# Nanobody design against Yarrowia lipolytica D-aminoacyl-tRNA deacylase

Target, D-aminoacyl-tRNA deacylase: MRAVIQRAKSGSVTVDSKIVSQISHGLVVLIGVGHEDTAEDVEKVANKIIKTKLWPSVDGAQQWKQSVLDVGGEVLCVSQFTLFAKVKKGQKPDFHNAAKGPQAKELYDQVLAKIQAALPEGRTVKDGVFGAMMDVALVNDGPVTIQYDTKNDK

Starting nanobody (numbered sequentially, not by an antibody scheme): EVQLVESGGGLVQPGGSLTLSCAASGFSISSYIMAWYRQAPGKKRELVAFIMPSGSTLYMDSVKGRFTISRDNAKNSVYLQMNSLRAEDTAVYYCAALQIYSPGRSWGQGTLVTVSS

Backbone model:
């Protein structure tokens, strides 16, 4: 399972010229589900999103001291199968390692469920529309962008 | 009215076992994520395990292989089988019902588990 974790000052998803989801500050996370992924990969990705320290200390003196939960940030997830793109031949990308729609939806929802269960009560994980054409807007804060692949995690 | 009622807590020796039960009323659990949380004295409430409507489960690392969450939609109930209990498992255990896209959670009152010699 692959994730692109982006520290954000703001984020939103627009479908058919209407905002369907938005956050203030926190994380905008692109999630790609591979055809070999399992519940173990779900847990690894969800934990990386929740626990990775991407904000400075409370006094601002030290980098990488606070998680999204520590800063009271929000989490916007977007399903992104194109994280499995291979562009080794021609101009057309190949996505054969990405999971099929129903399998990808099941595991993607498990990532969201894990994040939702970890959030304080009264907050929700935010999402786009699975499988839809979406405009994803963000203001990257830093910038800070982390690539994570559960199959290359030691 | 929506209710979750936990039972089965008690005093148990290290290495012992308990089964927690959570009976739901006022709604059907069949479409909900059902979860167990725990809160030790002076600590924040933490997720222990959850079970999806599909039956898929997730566990916190410290309880993997020792705890098993299950659901019985016909009885509108959720269970936590706890084996190989340790002193660090001492906490109040809470049943919860949640959905991915809803900010609210339904909570039970909690049941105390004490693991002590």
């Amino acid at each position: 399972m692959r994730a692109v974790i982006q520290r954000a000052k703001s984020g939103s998803v627009t479908v058919d010229s209407k905002i369907v989801s938005q956050i203030s500050h926190g994380l905008v996370v692109l999630i790609g589900v591979g055809h070999e992924d399992t519940a173990e990969d779900v847990e690894k990705v969800a934990n990386k999103i929740i626990k990775t320290k991407l904000w400075p200390s409370v006094d601002g003196a030290q980098q990488w001291k606070q998680s999204v939960l520590d800063v009271g940030g929000e989490v916007l997830c977007v399903s992104q199968f194109t994280l499995f793109a291979k562009v080794k031949k021609g101009q057309k990308p190949d996505f054969h390692n990405a999971a099929k729609g129903p399998q990808a939806k099941e595991l993607y929802d498990q990532v969201l469920a894990k994040i939702q269960a970890a959030l304080p009560e009264g907050r929700t994980v935010k999402d786009g529309v699975f499988g839809a054409m979406m405009d994803v807007a963000l203001v990257n804060d830093g910038p800070v962008t982390i690539q994570y692949d559960t199959k290359n995690d030691k | 009215e929506v209710q979750l009622v936990e039972s089965g807590g008690g005093l148990v020796q290290p290495g012992g076992s308990l089964t927690l039960s959570c009976a739901a009323s006022g709604f059907s659990i069949s479409s909900y994520i059902m979860a167990w949380y725990r809160q030790a004295p002076g600590k924040k409430r933490e997720l222990v395990a959850f079970i999806m409507p599909s039956g898929s489960t997730l566990y916190m690392d410290s309880v993997k292989g020792r705890f098993t969450i299950s659901r019985d939609n016909a009885k509108n109930s959720v269970y936590l089988q706890m084996n190989s209990l340790r002193a660090e498992d001492t906490a109040v255990y809470y049943c919860a019902a949640l959905q991915i896209y809803s900010p609210g959670r339904s909570w039970g009152q909690g049941t105390l588990v004490t693991v002590s010699s």

All structures and binding effects described here are predicted by a model, and none is an experimental result.

## CDR3 and the target surface around Q116

Round 1 makes the substitution R105→P in the binder's CDR3. The arginine hydrogen-bonds to the backbone of target Q116 and L119, and its own backbone bonds to target E121. Predicted binding is greatly reduced, so the starting design remains the incumbent. The variant cannot be placed reliably on the target. Proline lacks a backbone NH and restricts the chain, which may disrupt the loop's shape.

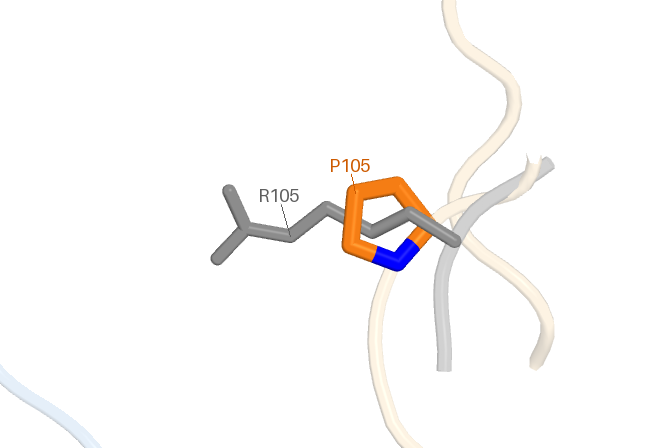
R105→P, with the old binder overlaid on the new pose, the old side chain gray and the new one orange; target residues, blue in close-ups, are too distant to appear here. Each close-up shows one of several predicted models, with close polar atoms joined by dashes; the discussion ignores those that don't recur across predictions.

Round 2 tries L98→F, at a CDR3 leucine that only grazes target Q116. The variant comes out ahead in the prediction and becomes the incumbent. F98 rests against target Q116 and A117, suggesting that the larger ring reaches a part of the helix that leucine leaves uncovered.

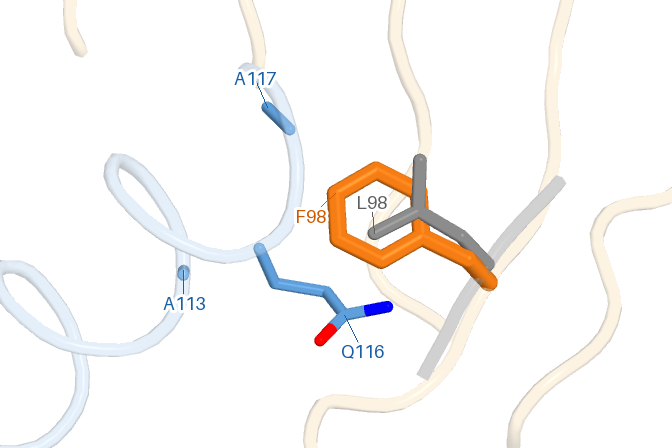
L98→F beside target A113, Q116 and A117.

In round 3, F98→D replaces that ring on target Q116 and A117 with a short acidic side chain. This is predicted to be severely deleterious, and F98 stays. No reliable binding arrangement emerges. The likely costs are the lost nonpolar surface and the difficulty of burying a charge against uncharged residues.

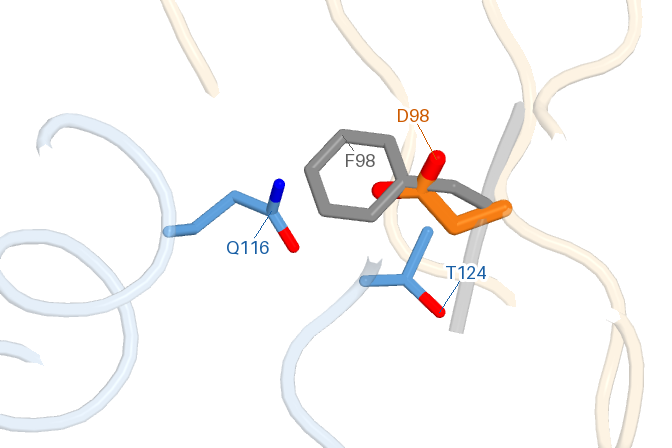
F98→D with target Q116 and T124, the old binder overlaid on the new pose.

Round 4 introduces S102→V, where the serine has only marginal contact with target Q116 and T124. Predicted binding is improved, and V102 is carried forward. The backbones of binder Q99, Y101 and V102 now hydrogen-bond to target Q116, and Y101 meets target V125. Binder P103 and R105 lose their bonds to the backbone of target G122 and Q116, respectively. Because the gains lie mostly along the main chain, the β-branched valine probably works by shaping the loop.

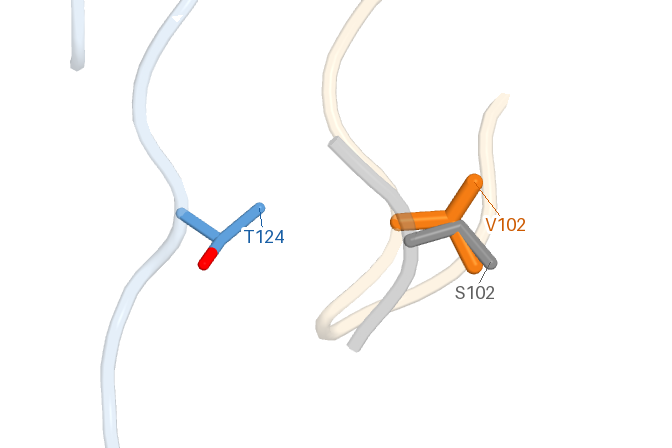
S102→V near target T124.

Round 5 tests R105→T. In the incumbent, the arginine bonds to the backbone of target A117 and L119, lies against A117 and E121, and makes a main-chain bond to E121. The substitution is predicted to be neutral and is not adopted. T105 keeps only the main-chain bond, so the long arginine side chain appears dispensable. This fits the idea that proline's problem here lies in the backbone.

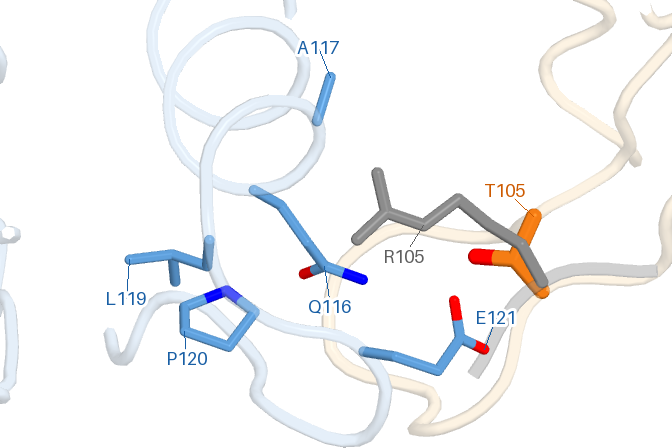
R105→T among target Q116, A117, L119, P120 and E121.

## The CDRs along the helix and the V125–D127 loop

Round 6 makes S56→H in CDR2, where the serine hydrogen-bonds to target E106. The variant is inferior by the score, and S56 is retained. Histidine touches E106 without bonding to it, and binder R105 stops packing against target A117. Giving up a polar bond for bulk alone may account for the decline.

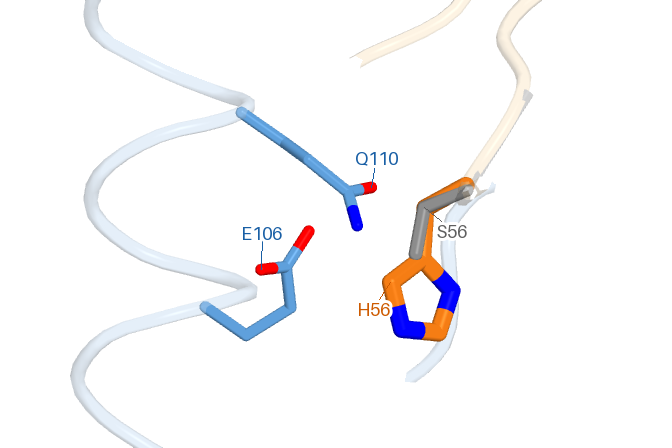
S56→H next to target E106 and Q110.

Round 7 combines I33→V in CDR1 with Y101→H in CDR3. I33 just brushes target A113. Y101 lies against target L112, V125 and D127, hydrogen-bonds to D127, and bonds through its backbone to Q116. Together the substitutions are predicted to be beneficial, and both enter the incumbent.

V33 remains peripheral. H101 keeps the bonds to Q116 and D127, adds one to the V125 backbone, and touches K126 in place of L112. Binder M60 also reaches target K114. The imidazole plausibly suits the polar groups of this target loop, but neither substitution is tested alone, so the credit cannot be assigned.

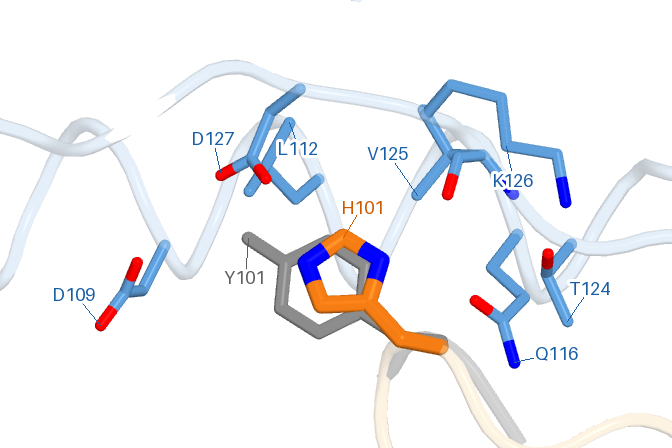
Y101→H with target residues including L112, Q116, V125, K126 and D127.

Round 8 brings F98→H, at a ring that now covers target A113, Q116 and A117. The variant comes out far behind in the prediction and is dropped. H98 only skims A113 and Q116, while binder framework residues Y37 and L47 lose their hold on target A117. Aromatic character alone seems insufficient: the results for leucine, aspartate and histidine all suggest a need for both size and hydrophobicity.

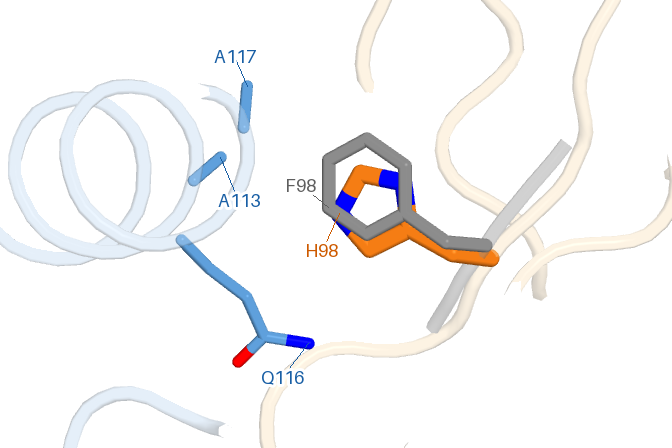
F98→H facing target A113, Q116 and A117.

In round 9, S56→K again replaces the serine bonded to target E106. Predicted binding is essentially unchanged, and the incumbent stands. Lysine lies against E106 without forming a salt bridge. Elsewhere, binder R105 trades its main-chain bond to target E121 for a salt bridge. A flexible, positive side chain near E106 may offset the lost serine bond in a way that histidine cannot.

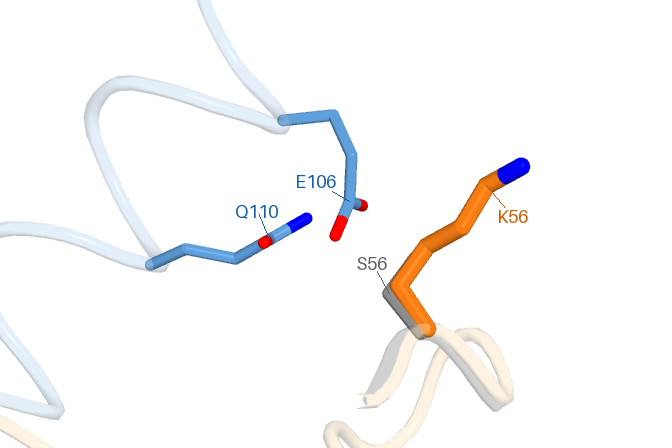
S56→K alongside target E106 and Q110.

Round 10 pairs F50→W in CDR2 with H101→I. F50 sits on target A113 and K114, while H101 engages target V125, K126 and D127 and bonds through its backbone to Q116. The pair is predicted to be very harmful, and neither is kept.

W50 extends to target A117, which binder Y37 and L47 no longer engage. I101 retains the Q116 bond and its packing against V125, but loses the side-chain hydrogen bonds and the contact with K126 and D127. Crowding by tryptophan, the loss of polar bonds, or both could be responsible.

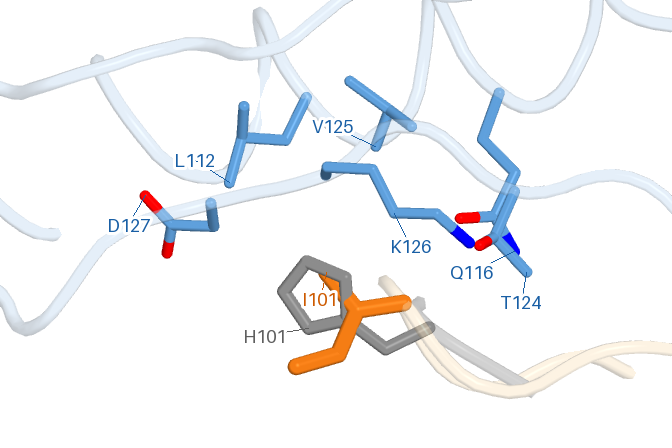
H101→I with target L112, Q116 and T124 through D127.

Round 11 makes I100→Q in CDR3, where isoleucine nestles against target D109, L112 and A113. Predicted binding is reduced, so I100 remains. Glutamine still touches L112 and A113 and gains a hydrogen bond to the L112 backbone, but leaves D109. Binder L47, M60 and H101 also lose contacts. The new bond probably does not repay the cost of taking an amide out of water into a largely nonpolar patch.

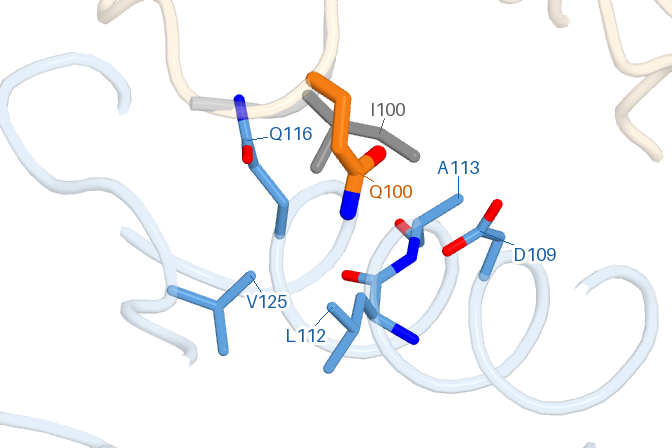
I100→Q amid target D109, L112, A113, Q116 and V125.

## CDR2 and the target surface around Q110

Round 12 tries T57→P, at a threonine that scarcely reaches target A39 and Q110. The variant is slightly superior by the score and takes over as the incumbent. The backbone of P57 hydrogen-bonds to Q110, although neighbouring binder L58 loses contact with target E43 and K114. Proline may hold this stretch in a shape that presents its carbonyl to Q110.

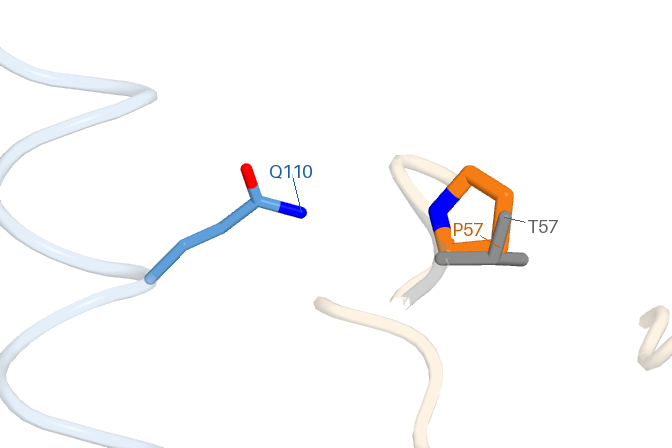
T57→P near target Q110.

Round 13 tests M52→R, where methionine lies across target D109, Q110 and A113. The substitution is predicted to be deleterious and is set aside. Arginine preserves that packing and adds a salt bridge to target E106, plus hydrogen bonds to Q110 and the E106 backbone. However, binder K64 loses its salt bridge to target E40, and binder F98 and I100 lose target A113 and D109, respectively. The local gains do not explain the outcome; the losses elsewhere or the cost of partly burying a charge may outweigh them.

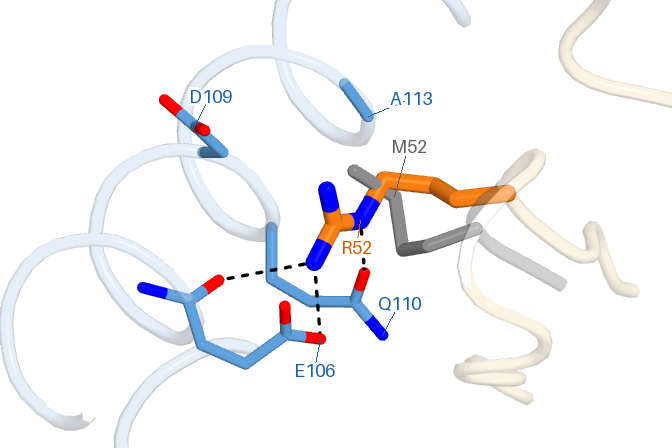
M52→R facing target E106, D109, Q110 and A113.

In round 14, P57→W replaces the proline whose backbone bonds to target Q110. The variant comes out behind in the prediction, and P57 stays. That bond disappears, and despite its size, tryptophan hardly meets target A39 or Q110. The salt bridge from binder K64 to target E40 also goes. Backbone geometry seems to matter more than side-chain surface at this position.

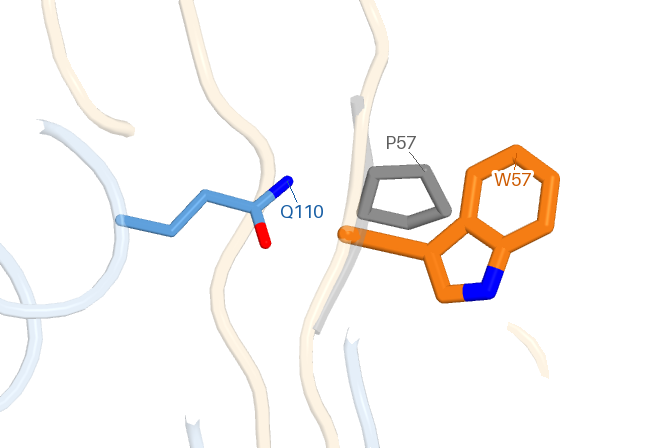
P57→W beside target Q110.

## CDR3 and the E121–T124 loop

Round 15 makes R105→H, at the arginine that contacts target A117, L119 and E121. The substitution is predicted to be harmless but offers no clear gain, so R105 is kept. Histidine lies against E121 and preserves the main-chain bond to it, while the bonds to A117 and L119 are lost. As with threonine, an ordinary backbone appears to be enough.

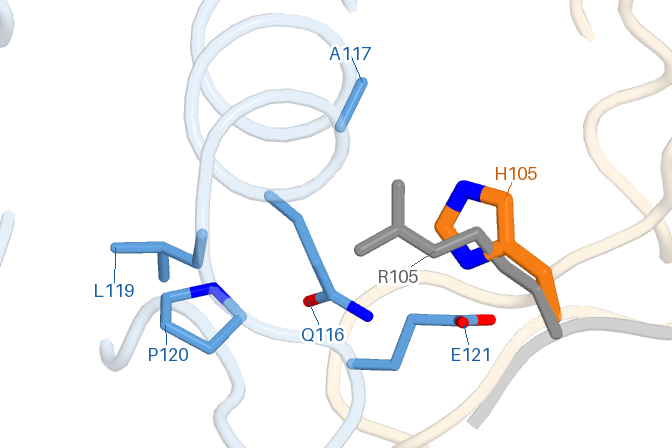
R105→H among target Q116, A117, L119, P120 and E121.

Round 16 introduces V102→T, at the valine whose backbone bonds to target Q116. The variant comes out about level in the prediction, and the incumbent keeps V102. Threonine makes the same bond, and binder L58 regains contact with target K114. Threonine shares serine's hydroxyl but valine's branching, which suggests that shape matters more than polarity here.

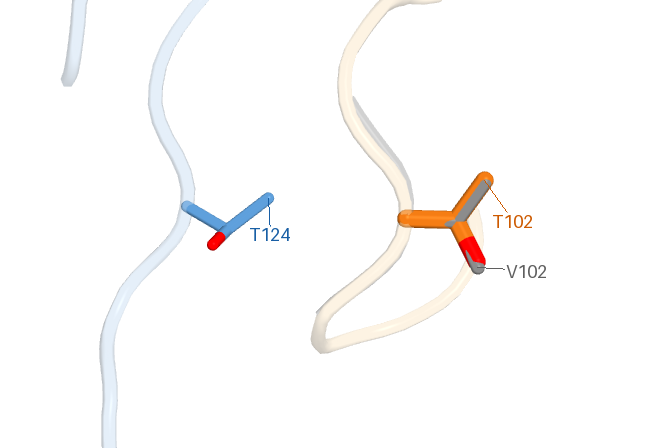
V102→T near target T124.

## The whole interface

The best design is the incumbent from round 12, carrying I33→V, T57→P, L98→F, Y101→H and S102→V. Its predicted binding is greatly improved over the start, and its interface is modelled with confidence.

Final nanobody: EVQLVESGGGLVQPGGSLTLSCAASGFSISSYVMAWYRQAPGKKRELVAFIMPSGSPLYMDSVKGRFTISRDNAKNSVYLQMNSLRAEDTAVYYCAAFQIHVPGRSWGQGTLVTVSS

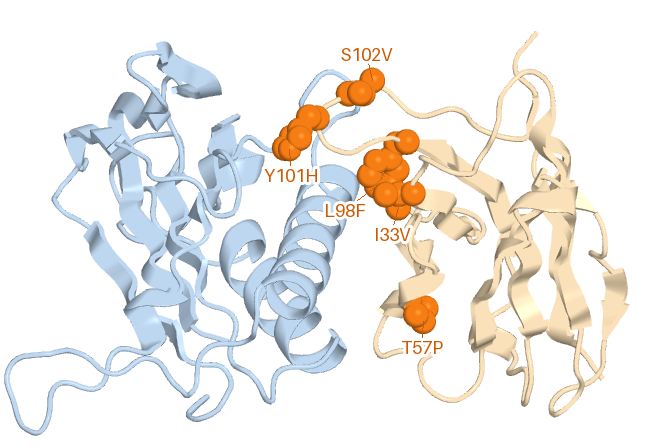
The final complex, with the target pale blue, the binder pale orange and the side chains that differ from the start as orange spheres.

The predictions favor a binder that covers the target helix from D109 to A117 with nonpolar side chains, supplied here by binder F50, M52, F98 and I100. Position 98 is especially sensitive and does best with a large hydrophobic ring. The CDR3 backbone bonds to target Q116, apparently helped by a β-branched residue at binder position 102.

Around this core, the favored design has polar contacts: binder H101 with target V125 and D127, binder S54 and S56 with target E106, and the backbone of binder P57 with target Q110. Binder position 56 also tolerates lysine, and position 105 accepts arginine, threonine or histidine.

In the binder, the predictions argue against polar or charged replacements at 52, 98 and 100, even when they add hydrogen bonds. They also disfavor histidine at 56, tryptophan at 57, proline at 105, and the combination of W50 with I101.